User: The target is the C_GCAxxG_C_C family probable redox protein from Denitrobacterium detoxificans.

Target sequence: MNQPDIEKRVMHAHELHERGYNCAQSVACACADLVGFDEATAFKATEGLGGGLGGATETCGAILGGAVVLGYATSHGPRDPHTKLQTYRLTSQLAQRFKQKNTSTICEELKGLTGGPVLRSCPGCIEDALRMTLALLEDAPRP

Starting nanobody: DVQLQASGGGSVQAGGSLRLSCVASQNVPGFLALGWYRQVPGSQRERVALIVVDRITYAGSVEGRFTISRDNAKNSIYLQMNNLKPEDSAVYYCRAFDGYDYWGQGTQVTVSS

The predicted pose of the binder on its target:
Amino acid sequence: MNQPDIEKRVMHAHELHERGYNCAQSVACACADLVGFDEATAFKATEGLGGGLGGATETCGAILGGAVVLGYATSHGPRDPHTKLQTYRLTSQLAQRFKQKNTSTICEELKGLTGGPVLRSCPGCIEDALRMTLALLEDAPRP
Amino acid sequence: DVQLQASGGGSVQAGGSLRLSCVASQNVPGFLALGWYRQVPGSQRERVALIVVDRITYAGSVEGRFTISRDNAKNSIYLQMNNLKPEDSAVYYCRAFDGYDYWGQGTQVTVSS
């Protein structure tokens, strides 16, 4: 994917977030058409992944939204349930790259909710996870 | 945009009580996180009490003495502070978070021995 197309998707994810999508919904819905994922279904499927799984103590929703996209792109579905390790290689790289850039993958640490500094804003997390997901999609095995 | 207005600070003697209030210009039910933080001069702000959805946590130093609550109909959050100690003296700030941060202007609490 070329750089102008990447920037267009980043802007779209931010627009979705401003309209009320959570971080997971913003990333997943901004990528949904690339992987043949129905946007309305992606929205509902990722709603529970926002807010660090609702309590801020867990993984950033932007990362989890990207993981859903990578899984949807690489999975052969229930009739061939043997693609999980190749999916894990991509989703672990997503988390690893995000952690290298932002120090943490945990919602409350990233947002400084427990008293530390803000490590990355929600719009920043969306942008970073989206860019990393798009890069990893280029490397994804085709089903 | 969202504005937060903090109030209820003042001077009390040790062992006393105060109730802090924070009124949001809109939509308290829609925030992921609502909280109270405090700061003394020369130090970083520290978390005092935090609500994330329905999960409530406190700093260890205030647990059992302070209670955070909210009134969604009034777009307000509160901090009930009981058995106040001189080390509780600080500026208290309310915070709301919905993907964006909003901070109140602060309210001074001074506890004399």
């Amino acid at each position: 994917m070329n750089q102008p197309d990447i920037e267009k998707r980043v802007m779209h994810a931010h627009e979705l977030h401003e309209r009320g999508y959570n971080c997971a919904q913003s990333v997943a819905c901004a990528c949904a058409d690339l992987v043949g994922f129905d946007e309305a279904t992606a929205f509902k499927a990722t709603e529970g992944l926002g807010g660090g799984l609702g309590g801020a103590t867990e993984t950033c929703g932007a990362i989890l939204g990207g993981a859903v996209v990578l899984g949807y792109a690489t999975s052969h579905g229930p009739r061939d349930p043997h693609t999980k390790l190749q999916t894990y290689r991509l989703t672990s790289q997503l988390a690893q790259r995000f952690k290298q850039k932002n120090t943490s993958t945990i919602c409350e640490e990233l947002k400084g909710l427990t008293g530390g500094p803000v490590l990355r804003s929600c719009p920043g997390c969306i942008e970073d996870a989206l860019r990393m997901t798009l890069a990893l999609l280029e490397d994804a095995p085709r089903p | 945009d969202v504005q937060l207005q903090a109030s209820g600070g003042g001077s009390v003697q040790a062992g006393g009580s105060l109730r802090l209030s924070c009124v949001a210009s809109q939509n308290v039910p829609g925030f992921l996180a609502l909280g109270w933080y405090r700061q003394v001069p020369g130090s970083q702000r520290e978390r005092v009490a935090l609500i994330v959805v329905d999960r409530i946590t406190y700093a260890g130093s205030v647990e059992g003495r302070f209670t955070i609550s909210r009134d969604n109909a009034k777009n307000s959050i509160y901090l009930q502070m009981n058995n106040l100690k001189p080390e509780d003296s600080a500026v208290y700030y309310c915070r709301a978070f919905d993907g964006y941060d909003y901070w109140g202007q602060g309210t001074q609490v001074t506890v004399s021995s």

All structures and effects here come from comparing computed models of the interface, not from measurement.

What does V52→T do in the binder's CDR2, numbering each chain sequentially?

Advisor: V52 rests against target G55 and A56. The swap is predicted to be damaging. The variant cannot be placed reliably on the target, so a preference for nonpolar valine over threonine's hydroxyl is only a guess. Valine stays.

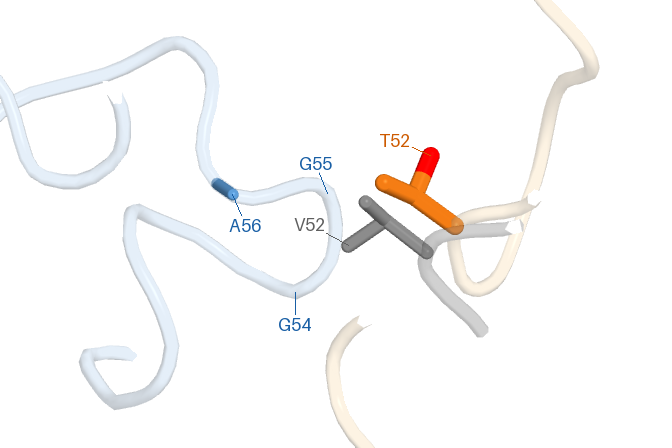
V52→T near target G54, G55 and A56, with the old side chain gray, the new one orange and target residues blue. Only one of the repeated predictions is pictured each time, with dashes for its possible hydrogen bonds; the text goes by what most predictions agree on, which may be fewer bonds.

User: What about L32→Q in CDR1?

Advisor: L32 lies against target G51. This swap is predicted to be advantageous, and the variant becomes the parent. Glutamine keeps that contact and hydrogen-bonds to the backbone of target G51 and G54. Satisfying this glycine-rich loop probably outweighs binder A33 losing contact with target L113.

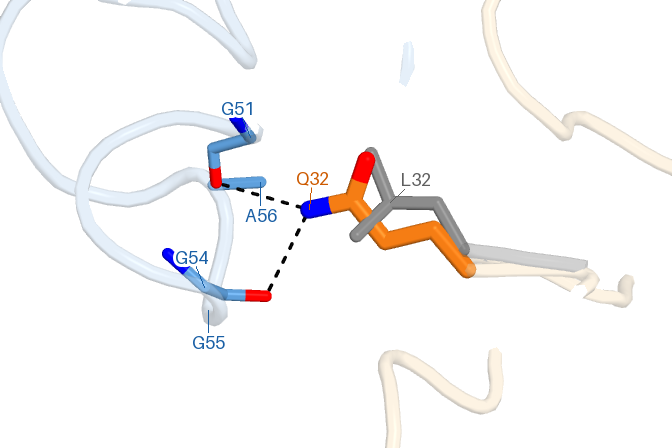
L32→Q beside target G51, G54, G55 and A56.

User: And R95→T in CDR3?

Advisor: R95 hydrogen-bonds to the backbone of target K111 and G112. Threonine is predicted to be damaging, so arginine stays. Apparently too short, T95 makes no stable contact, while framework residues Y37 and R47 lose their hold on target L113 and T114, respectively.

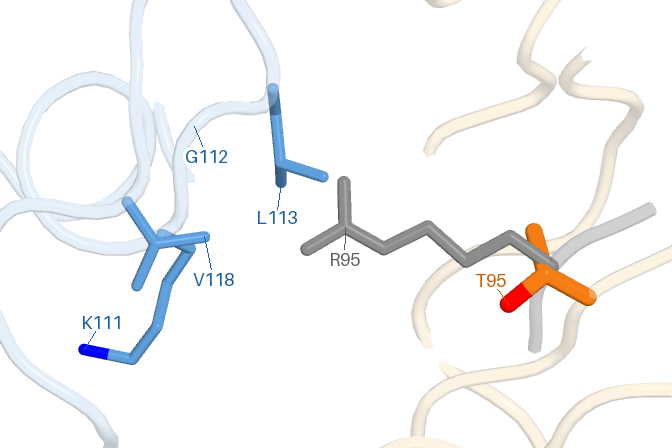
R95→T with target K111, G112, L113 and V118.

User: How does G99→T in CDR3 fare?

Advisor: G99 only grazes target H17, C122 and P123. The variant is predicted to be damaging and is dropped. Threonine packs against H17, but binder Y100 loses its hydrogen bond to H17 and its packing against H17 and P123. Branching close to the backbone may displace that neighbor.

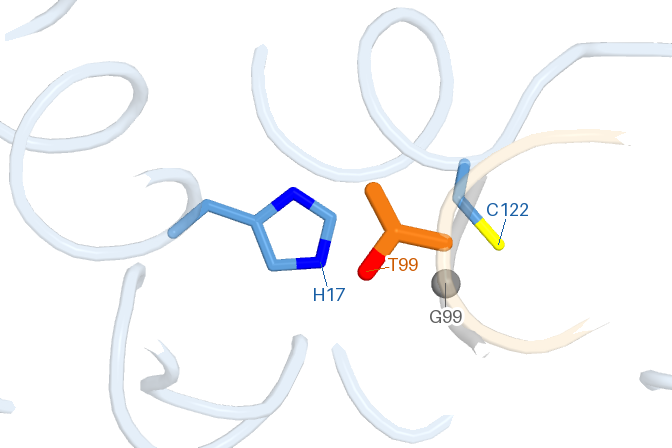
G99→T near target H17 and C122.

User: What happens with D101→Y, also in CDR3?

Advisor: D101 just brushes target V118. Tyrosine is predicted to be severely damaging and is not kept. It bonds to the target's K111 backbone and packs against K111 and V118, and binder Q32 and A33 gain contacts too. Binder Y100 loses target E18, but the contacts hardly explain so large a setback.

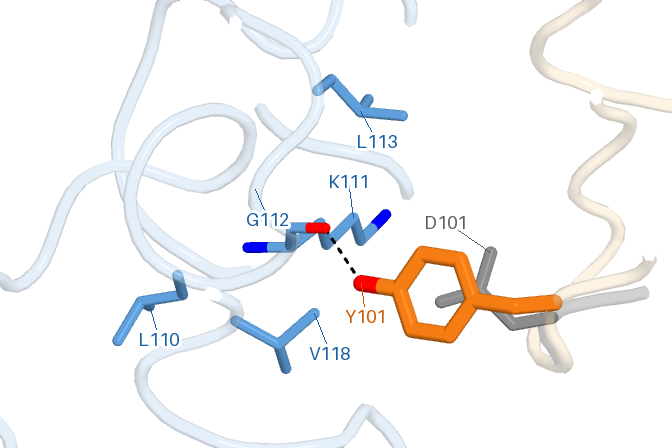
D101→Y beside target L110 through L113 and V118.

User: What does R95→I do?

Advisor: It removes the arginine bonded to target K111 and G112, and is predicted to be damaging. Isoleucine's side chain cannot donate hydrogen bonds, probably why it finds no lasting contact. Binder Y37 shifts its backbone bond from target L113 to G112. The parent stands.

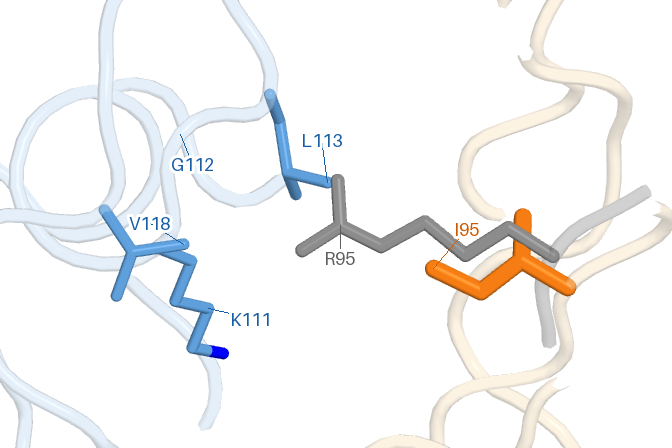
R95→I with target K111, G112, L113 and V118.

User: And D101→V?

Advisor: Aspartate has only its faint contact with target V118. Valine is predicted to be very damaging and is discarded. It skims target K111, and binder A33 gains L113, but binder R47 loses T114, and Y100 loses its H17 bond and E18 packing. Aspartate may support the loop's shape indirectly.

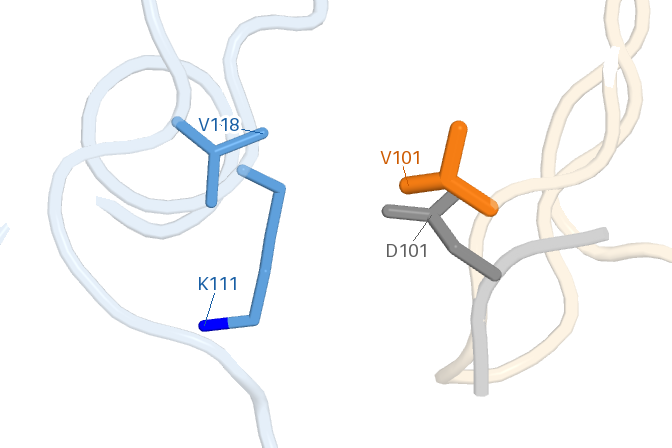
D101→V near target K111 and V118.

User: How about G99→N?

Advisor: Glycine lightly touches target H17, C122 and P123. Asparagine is predicted to be advantageous and joins Q32 in the parent. It hydrogen-bonds to the backbone of target H17 and Y21 and to H17's side chain, and packs against H17. Its amide seems to more than replace the H17 bond that binder Y100 loses.

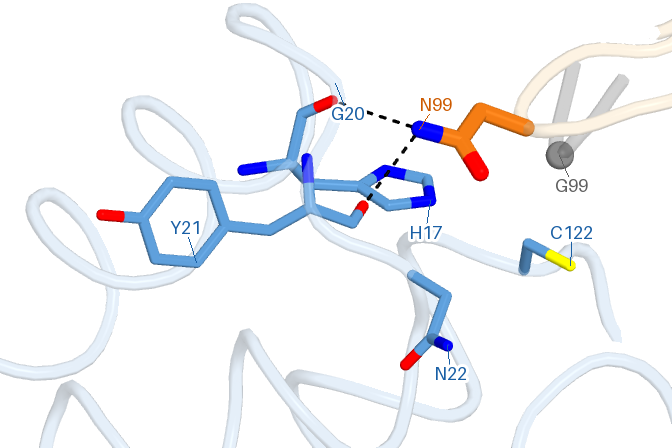
G99→N among target H17, G20, Y21, N22 and C122.

User: What comes of R95→E?

Advisor: R95 still bonds to the backbone of target K111 and G112. Reversing its charge is predicted to be severely damaging, so the parent is unchanged. Glutamate merely grazes L113, and binder R47 and Y100 lose target T114 and P123, respectively. A carboxylate probably suits backbone carbonyl oxygens poorly.

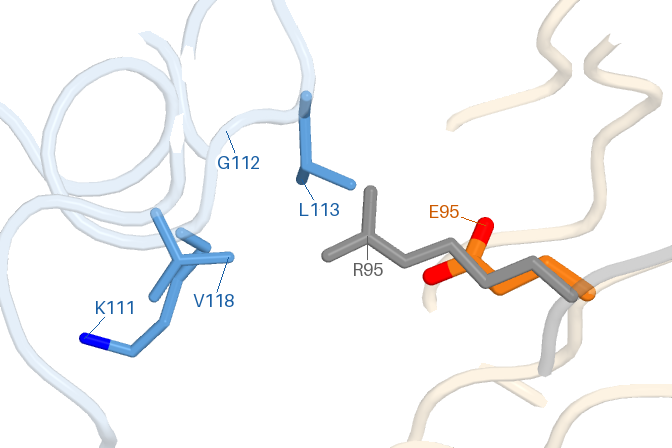
R95→E with target K111, G112, L113 and V118.

User: And Y100→Q in CDR3?

Advisor: Y100 nestles against target H17, E18 and P123. Replacing it is predicted to be damaging. Glutamine holds no consistent contact, suggesting that this helical surface favors a broad ring over a flexible polar chain. Tyrosine is retained.

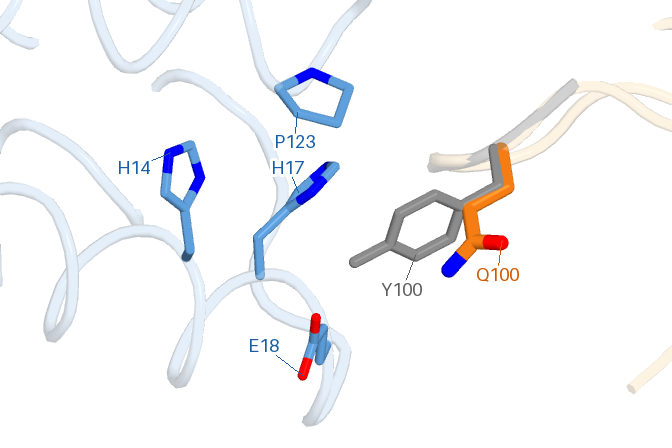
Y100→Q near target H14, H17, E18 and P123.

User: What does G30→L do in CDR1?

Advisor: G30 has no persistent target contact. The swap is predicted to be tolerated, with essentially no change, and is not carried forward. Binder F97 gains packing against target L113, but leucine itself engages nothing, probably being too far away.

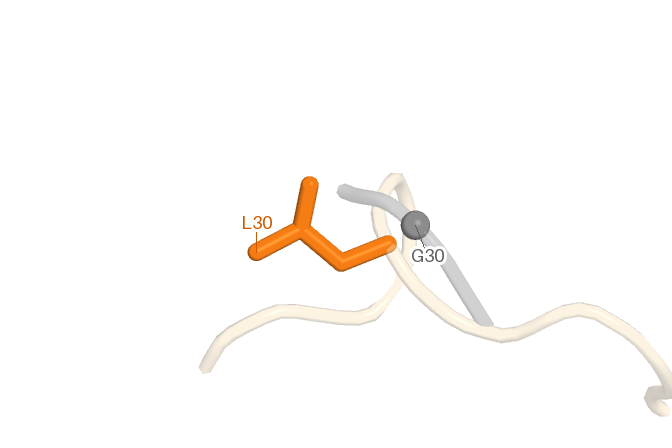
G30→L, with no target residue close enough to draw.

User: How does F97→N in CDR3 turn out?

Advisor: F97 sits against target K111 and C122. Asparagine is predicted to be advantageous, making this variant the parent. N97 hydrogen-bonds to K111 and packs against K111 and L113, while the backbone of binder D98 also bonds to K111. A small amide may give that lysine polar partners the ring could not.

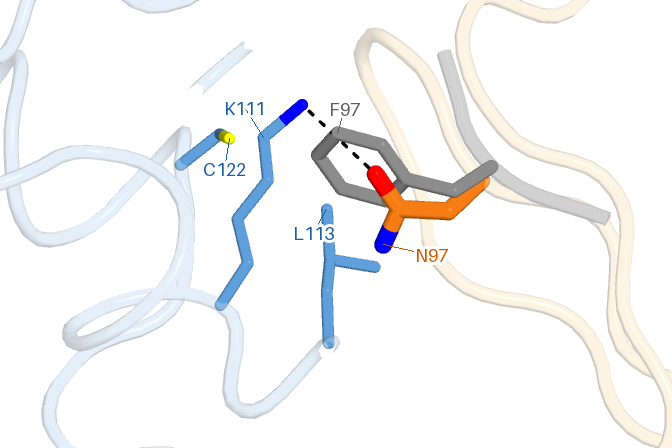
F97→N beside target K111, L113 and C122.

User: What about D101→E?

Advisor: D101 scarcely meets target V118. The swap is predicted to be damaging, and aspartate remains. Glutamate touches V118 just as lightly, but binder N97 loses its contacts with target K111 and L113. With charge preserved, the extra length presumably disturbs the loop.

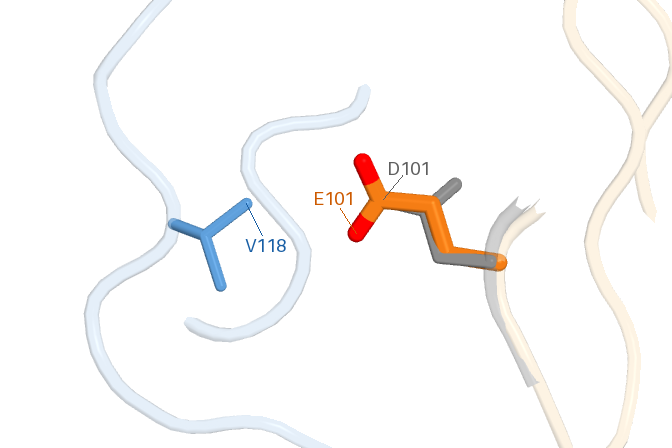
D101→E near target V118.

User: And R95→L?

Advisor: This replaces the side chain bonded to the target's K111 and G112 backbone. It is predicted to be highly damaging and is set aside. Leucine only brushes L113; binder N97 loses its packing against K111 and L113, and Y100 loses target E18. Arginine's bonds may steady much of CDR3.

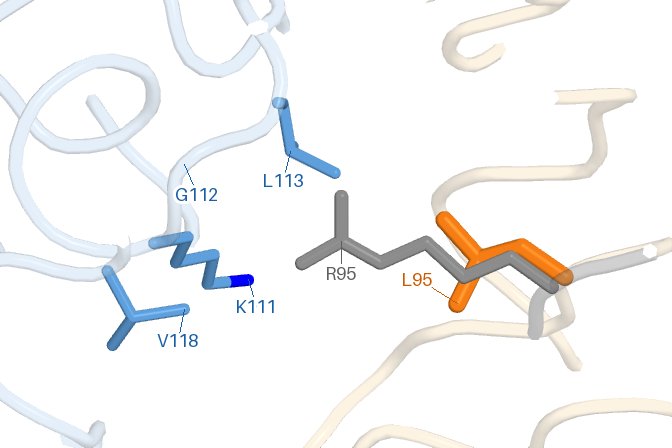
R95→L with target K111, G112, L113 and V118.

User: What happens with L50→N in CDR2?

Advisor: L50 leans on target L113. Asparagine is predicted to be tolerated, leaving the design about level. It hydrogen-bonds to L113's backbone instead, apparently an even trade for the packing. The parent keeps leucine.

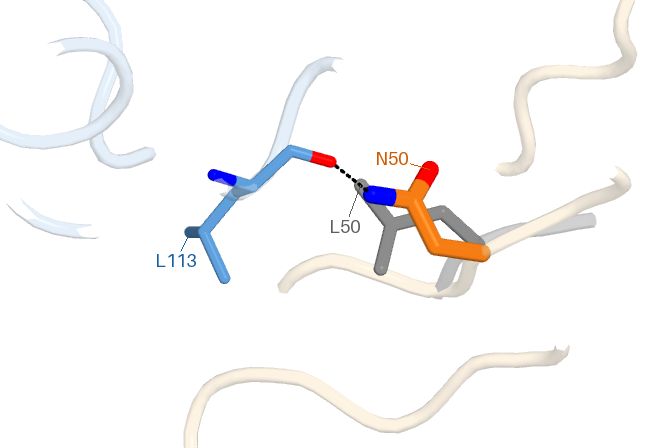
L50→N beside target L113.

User: What does R95→I do in the current parent?

Advisor: Arginine's partners remain target K111 and G112. Here the swap is predicted to be severely damaging and is rejected. Isoleucine again lacks stable contact, and binder Y37 again shifts from target L113 to G112. Binder N97 also loses its packing against K111 and L113, which may explain the greater cost in this parent.

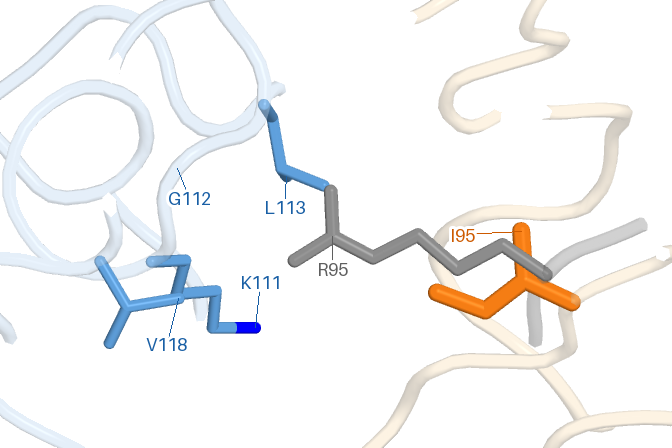
R95→I with target K111, G112, L113 and V118.

User: Which design is best overall?

Advisor: The one carrying L32→Q, F97→N and G99→N is predicted to be far better than the start, with a confidently modelled interface.

Final nanobody: DVQLQASGGGSVQAGGSLRLSCVASQNVPGFQALGWYRQVPGSQRERVALIVVDRITYAGSVEGRFTISRDNAKNSIYLQMNNLKPEDSAVYYCRANDNYDYWGQGTQVTVSS

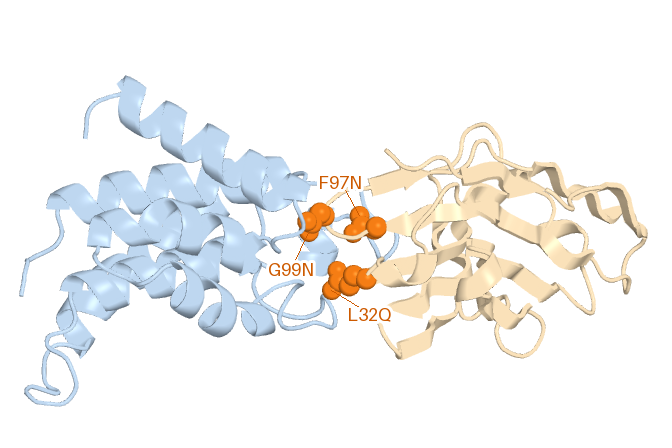
The final complex, with the target pale blue, the binder pale orange and side chains that differ from the start as orange spheres.

User: What does this target want from a binder?

Advisor: The predictions favor hydrogen bonds to its backbone: from binder R95 to target K111 and G112, from Q32 to G51 and G54, and from N99 to H17 and Y21. They also favor a small amide at binder position 97, facing target K111.

Packing comes from the binder's aromatic Y100 against target H17, E18 and P123, and its nonpolar V52 against G55. Binder position 50 accepts leucine or asparagine beside target L113. Binder A33, Y37, R47 and R55 also make contacts, though their alternatives are untested.

The predictions argue against replacing R95 with shorter, hydrophobic or acidic residues, against threonine at 52 or 99, and against glutamine at 100. They also favor keeping D101 despite its slight contact, since tyrosine, valine and even glutamate each cost neighboring residues some of their hold on the target.